# Substitutions in a minibinder against Si:ch1073-184j22.2

The surface that this binder covered on Si:ch1073-184j22.2, a protein from ray-finned fish (Actinopteri), consisted largely of loops and mixed hydrophobic side chains with arginines and accessible backbone groups. The binder was a helical design of 63 residues. All structures, and all verdicts on whether a substitution helped, hurt or left binding unchanged, were computed rather than measured.

Target sequence: WCFCCISTPRNGGTTAQDPGAMSVSQITPSLFLSSADAALNRALVSSKGITLIVNVTLAHACPAYRGVECVRVPVSDLPHARLGDHFDSVALRIHNNRAGSTLVHCAAGMSRAPTMVMAYLMRYKGVTLREAHEWVRGSRPYIRPNAGFWRQLLDYEKKLYGRNTVKMAASPLGVLPEAKDQERSPRYCLNF

Starting binder sequence: MRFSDREADERFYEIFRELLERASPRARAALERVPISISDLVLLFGTFEEIERAFEEYARENQ

Backbone model:
Amino acid sequence: WCFCCISTPRNGGTTAQDPGAMSVSQITPSLFLSSADAALNRALVSSKGITLIVNVTLAHACPAYRGVECVRVPVSDLPHARLGDHFDSVALRIHNNRAGSTLVHCAAGMSRAPTMVMAYLMRYKGVTLREAHEWVRGSRPYIRPNAGFWRQLLDYEKKLYGRNTVKMAASPLGVLPEAKDQERSPRYCLNF
Amino acid sequence: MRFSDREADERFYEIFRELLERASPRARAALERVPISISDLVLLFGTFEEIERAFEEYARENQ
Repeated sequence: WCFCCISTPRNGGTTAQDPGAMSVSQITPSLFLSSADAALNRALVSSKGITLIVNVTLAHACPAYRGVECVRVPVSDLPHARLGDHFDSVALRIHNNRAGSTLVHCAAGMSRAPTMVMAYLMRYKGVTLREAHEWVRGSRPYIRPNAGFWRQLLDYEKKLYGRNTVKMAASPLGVLPEAKDQERSPRYCLNF
Repeated sequence: MRFSDREADERFYEIFRELLERASPRARAALERVPISISDLVLLFGTFEEIERAFEEYARENQ
């Protein structure tokens, strides 16, 4: 990903008061990912057909809009915070929202909300963690879940699929995710 | 010192904005390549100034 993309909105939705990193990202036709400011923009929520807001913060407001349910997932952006305890229930809630689209947000849309969306994608779109990460980055390239959330996603992937496609590796700047190269799936093209 | 979680969220975001606006081009390129969260950087280095110094040093070493 590229910082030039952060300073220029890539998706059609924008927030008037935020830096370029704060725009709304579309993940599926019915699923959006953003900072907290998008949830406070009633016109945006209405125009995207949002009927469910998943608010992954302790203190940011859940707006009271007609026809829109707001579900709070009260977790801080700290590595020991137990976001993974909410993966199954929140992913099911996103999956079952047939009334319209869903907006998942946290404060900046960079750590908590992306983590929850990746869990949902693994659970209900049949993708590995590596694929879920690539999917979300394709629409929101500046996401960076904290190291604890990466570990919780690894645990969830192992629960769902019995293996991992990502590992955590040490670096001079801290522990970082890396793609694992041990899995050679038939899904990869072979030379003929 | 402990702040409310909202105050902490705003602090992490403010530090990230300052890194994008004030870091050298090399440090910004390093930040793009290293997908570490701002909360992890604050926990590891403590302050904006120490984070900025760490990225400047990393950028010089990897230039």

In the starting model, the binder's first helix lay against target L58, L78 and R112. The loop after helix 2 ran along target R144 and L176, helix 3 met target D77, N146 and A147, and helix 4 rested on target L173. Each variant was built from and compared with the current lead, initially the starting design, and its substitutions were carried forward only if it scored above that lead.

## D to N at position 40

Changing D to N at position 40 put the variant far below the starting design. In helix 3, D40 had rested against target N146 and hydrogen-bonded to the backbone of target A147. The variant could not be placed reliably on the target. Asparagine is similar in size but neutral, which suggested that the charge mattered.

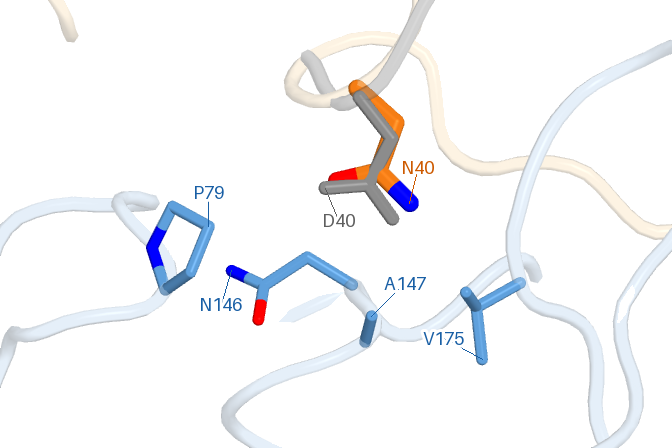
D to N at position 40, with the old side chain gray, the new one orange, and target P79, N146, A147 and V175 blue. Dashes in these pictures mark polar contacts in a single prediction; the text follows the consensus of the predictions, so the two can differ.

## D to Y at position 5

With D to Y at position 5, the design scored below the current lead. D5, in helix 1, had touched target L58. Although an aromatic ring can suit a leucine neighbor, no dependable pose emerged, so the contacts did not reveal whether added bulk or lost charge was responsible.

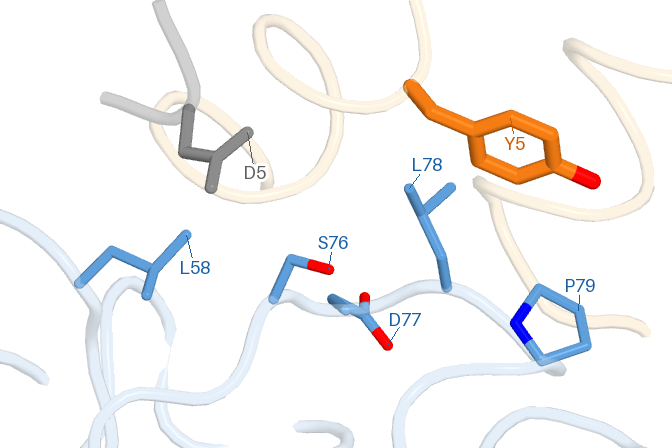
D to Y at position 5, laid onto the earlier pose near target L58, S76 and D77.

## L to R at position 31 and I to H at position 36

Together, L to R at position 31 and I to H at position 36 scored far below the current lead. Binder L31 in helix 2 and I36 in the following loop had both made backbone hydrogen bonds to target R144, and I36 had also contacted target L176. The variant's placement was uncertain, and neither substitution could be blamed alone.

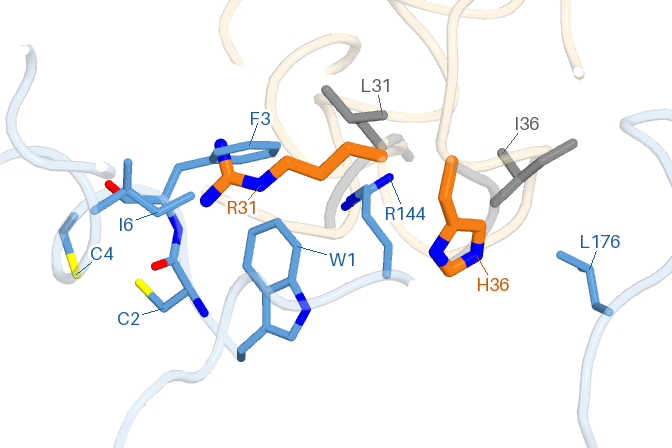
L to R at position 31 and I to H at position 36, overlaid on the earlier pose near target F3, R144 and L176.

## L to R at position 44

The substitution L to R at position 44 scored far above the starting design and gave a new lead. In helix 3, L44 had only grazed target L173 and G174. Arginine lay against both and hydrogen-bonded to the backbone of target P172. The binder also shifted, bringing its F16 against target R144. The gain may have come from these contacts or from putting a polar residue where leucine had been poorly buried.

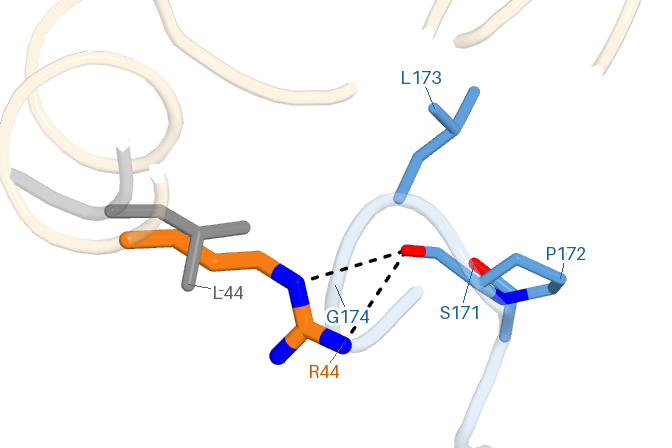
L to R at position 44 beside target S171, P172, L173 and G174.

## D to E at position 9 and I to K at position 36

A variant combining D to E at position 9 with I to K at position 36 fell far below the current lead. In helix 1, D9 had formed a salt bridge with target R112 and a hydrogen bond to the target's L58 backbone. Binder I36 had nestled against target L173, G174 and L176. No reliable pose remained. Lysine seemed ill suited to that hydrophobic patch, though this pair did not isolate its effect.

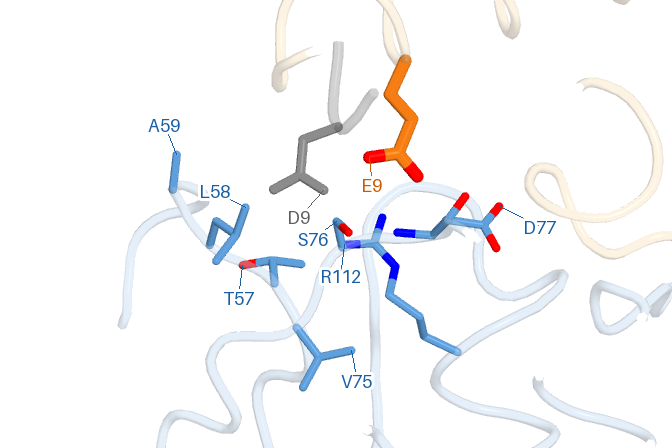
D to E at position 9, superimposed on the earlier pose near target L58, D77 and R112.

## D to M at position 40

The variant with D to M at position 40 scored far below the current lead. The aspartate had contacted target N146 and A147, hydrogen-bonding to the latter's backbone, whereas methionine gave no trustworthy arrangement. Its long, nonpolar side chain was probably a poor substitute for a compact hydrogen-bond acceptor.

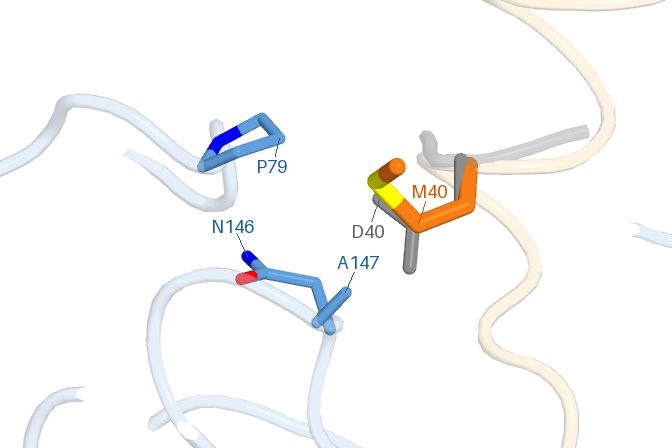
D to M at position 40 near target P79, N146 and A147.

## Y to L at position 13

Changing Y to L at position 13 lifted the design above the current lead, and the substitution was kept. In helix 1, tyrosine had touched target A108 and M110, while leucine retained only A108. The pose moved, with binder R6 reaching target H60 and binder D9 hydrogen-bonding to it. The smaller side chain may have let the helix settle more favorably, despite some contacts lost elsewhere.

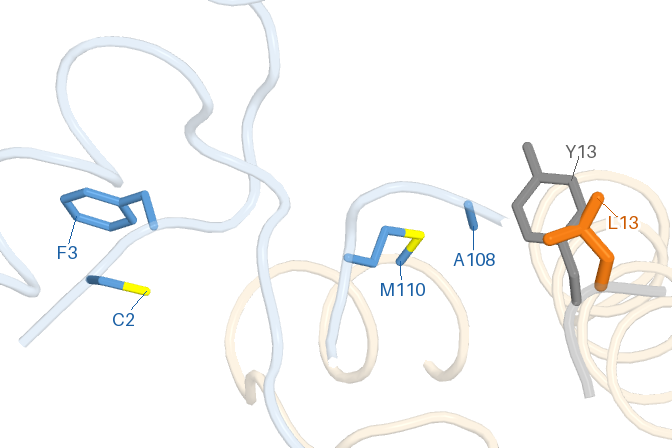
Y to L at position 13 with target C2, F3, A108 and M110.

## I to F at position 36 and Y to N at position 58

Pairing I to F at position 36 with Y to N at position 58 scored below the current lead. Phenylalanine preserved the backbone hydrogen bond to target R144 and the contacts with target L173, G174 and L176. In helix 4, N58 still reached target L173 but lost the tyrosine's contact with target P172, and binder V34 drew away from L173. Thinner hydrophobic coverage might explain the decline, though either substitution could have contributed.

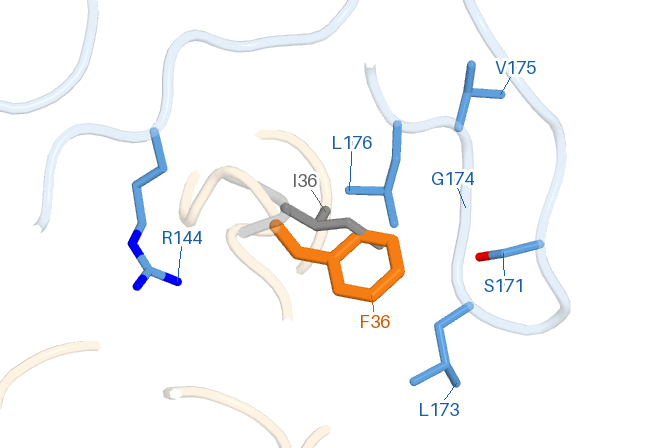
I to F at position 36 among target R144, L173, G174 and L176.

## E to W at position 32 and D to Y at position 40

With E to W at position 32 and D to Y at position 40, the design landed far below the current lead. E32, in helix 2, had only brushed target F3 and R144, while binder D40 had held the target's A147 backbone. The variant had no well-defined pose. Given the earlier results at position 40, losing aspartate was a plausible cause, and the tryptophan's effect remained unknown.

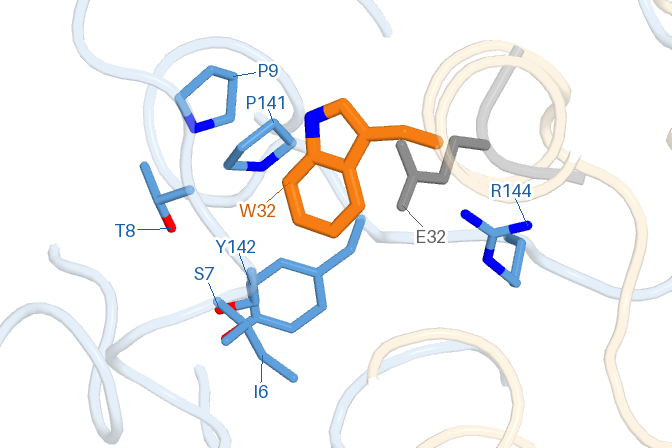
E to W at position 32 near target P141, Y142 and R144.

## S to R at position 39

The substitution S to R at position 39 scored below the current lead. This helix 3 residue kept its hydrogen bond to the backbone of target D77, but now leaned on target L78 instead of D77. As the binder moved, its F12 lost target L78 and its D40 no longer packed against target N146. The longer side chain may have disturbed more than new contacts elsewhere could repay.

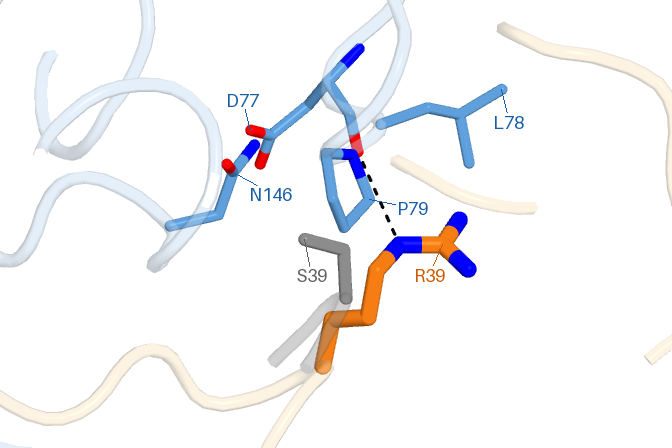
S to R at position 39 beside target D77, L78, P79 and N146.

## Y to F at position 58

Changing Y to F at position 58 left the design about level with the current lead, so tyrosine stayed. Both rings lay against target P172 and L173, suggesting that the hydroxyl added little.

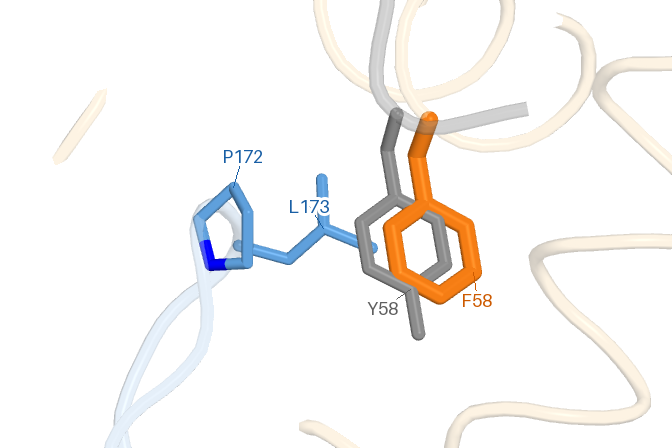
Y to F at position 58 next to target P172 and L173.

## P to D at position 35 and L to E at position 43

The combination of P to D at position 35 and L to E at position 43 scored below the current lead. In the binder's loop, D35 traded proline's contact with target L176 for one with P177, a hydrogen bond to H133 and a salt bridge with R137. In helix 3, E43 lost the leucine's contact with target P79, and binder F12 also left target L78. Lost hydrophobic packing or loop rigidity may have outweighed the new polar bonds, but the two substitutions were not separated.

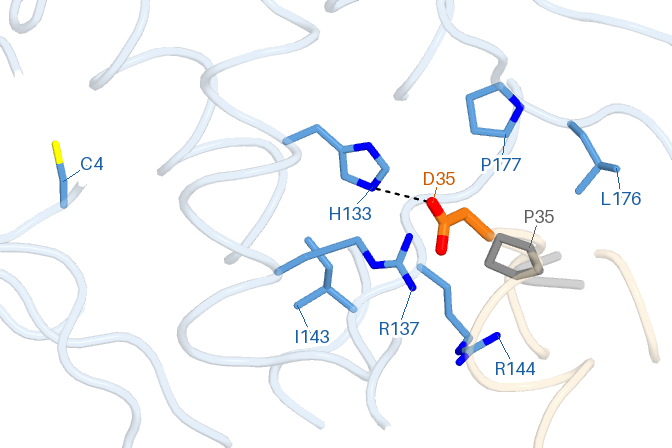
P to D at position 35 with target H133, R137, L176 and P177.

## D to E at position 9 and L to F at position 31

A variant carrying D to E at position 9 and L to F at position 31 roughly tied the current lead and was not retained. Glutamate kept the aspartate's interactions with target H60, A107 and R112. Binder F31 lay against target R144 and made a backbone hydrogen bond to it, where leucine had made only glancing contact. The tolerance of E9 here pointed to K36 as the likelier problem in the earlier pair.

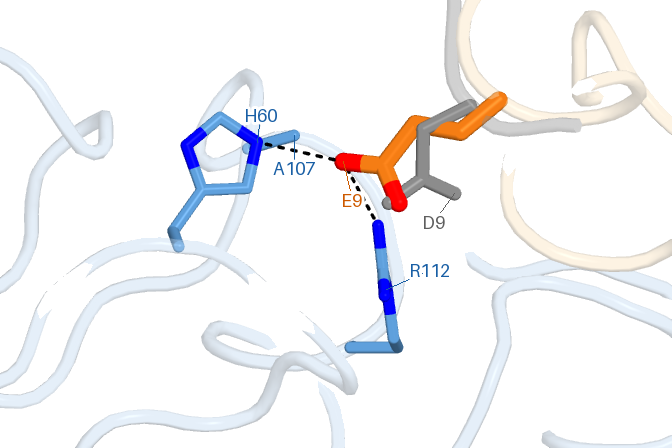
D to E at position 9 beside target H60, A107 and R112.

## A to L at position 8 and F to A at position 12

Made together, A to L at position 8 and F to A at position 12 scored above the current lead, and both were carried forward. Contact with target L78 passed from binder F12 to L8, one helical turn away, while alanine made no lasting contact at either position. The binder shifted, its F16 reaching target P19 and its D9 losing the bond to target H60 and approaching the like-charged target D77. Covering L78 from position 8 may have fitted better, although neither substitution was tested alone.

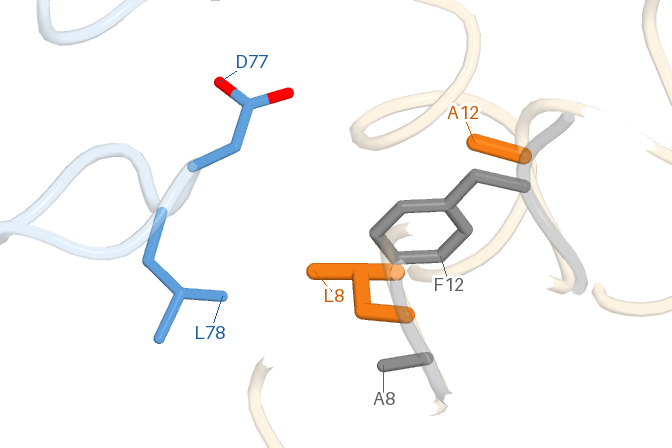
A to L at position 8 and F to A at position 12 near target D77 and L78, with the old binder laid onto the new pose.

## R to S at position 44

With R to S at position 44, the design scored on a par with the current lead, which kept its arginine. By this stage R44 only skimmed target residues S171 to G174, and serine made no persistent contact. Arginine's earlier interactions therefore appeared dispensable in this pose.

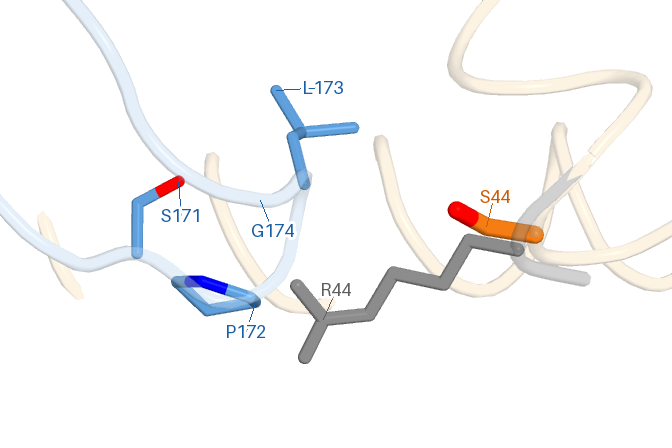
R to S at position 44 alongside target S171, P172, L173 and G174.

## R to Q at position 17

The substitution R to Q at position 17 scored about even with the current lead and was not adopted. Neither side chain engaged the target steadily from this helix 1 position. Binder F16 lost its contact with target P19, at no evident cost.

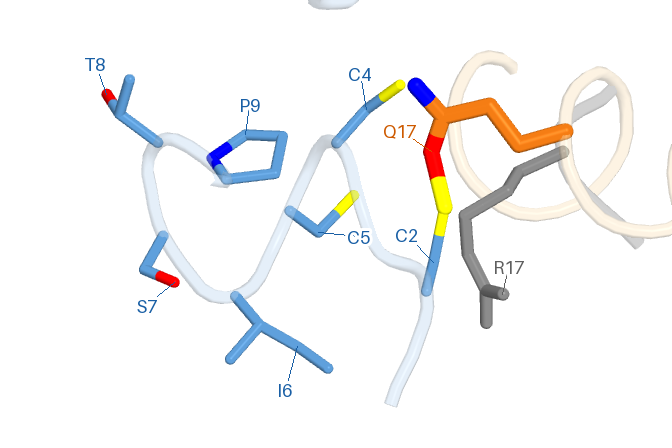
R to Q at position 17 with target C2 and residues C4 to P9.

## I to E at position 36

Changing I to E at position 36 dropped the design far below the current lead. Isoleucine had sat against target L173 and L176 while its backbone bonded to target R144, and the variant could not be positioned with confidence. A charged group was probably costly beside those leucines, even with an arginine nearby.

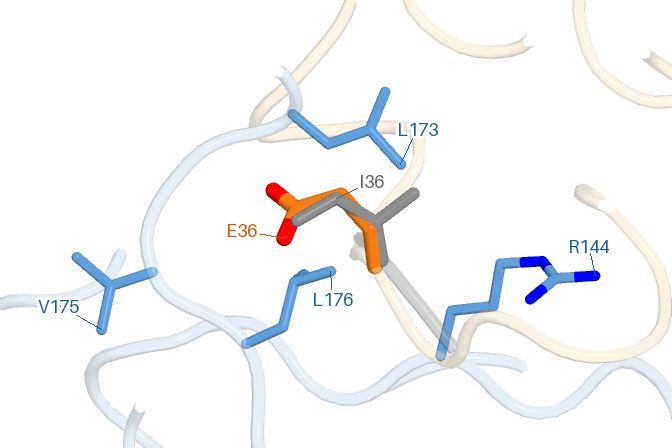
I to E at position 36 among target R144, L173, V175 and L176.

## The final design and what the target favored

The best design combined A to L at position 8, F to A at position 12, Y to L at position 13 and L to R at position 44. It scored far above the start, and its interface was predicted with confidence.

Final binder sequence: MRFSDRELDERALEIFRELLERASPRARAALERVPISISDLVLRFGTFEEIERAFEEYARENQ

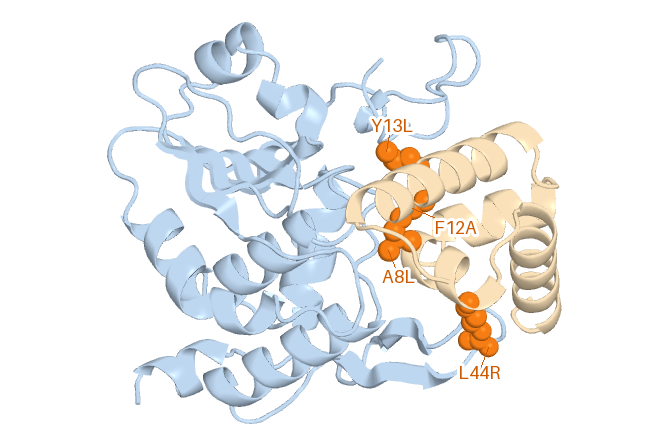
The final complex, with the target pale blue, the binder pale orange and side chains that differ from the start as orange spheres.

The predictions most clearly favored aspartate at binder position 40, bonded to the target's A147 backbone, and hydrophobic isoleucine at position 36, against target L173 and L176. Backbone hydrogen bonds from binder positions 31, 34 and 36 held target R144. Every variant that replaced D40, or put a polar or charged residue at 36, scored far below its lead.

In helix 1, the models favored aspartate at 5 and accepted either acid at 9, both near target R112. They preferred leucine at 8, paired with alanine at 12, to cover target L78, and leucine over tyrosine at 13. Elsewhere on the binder, a small serine suited position 39 beside target D77, and either tyrosine or phenylalanine suited 58 against target L173. Arginine outscored leucine at 44, though serine later served about as well. The predictions argued against bulky residues at 5 and 39 and, less certainly because they came in pairs, against polar replacements at 43 and 58.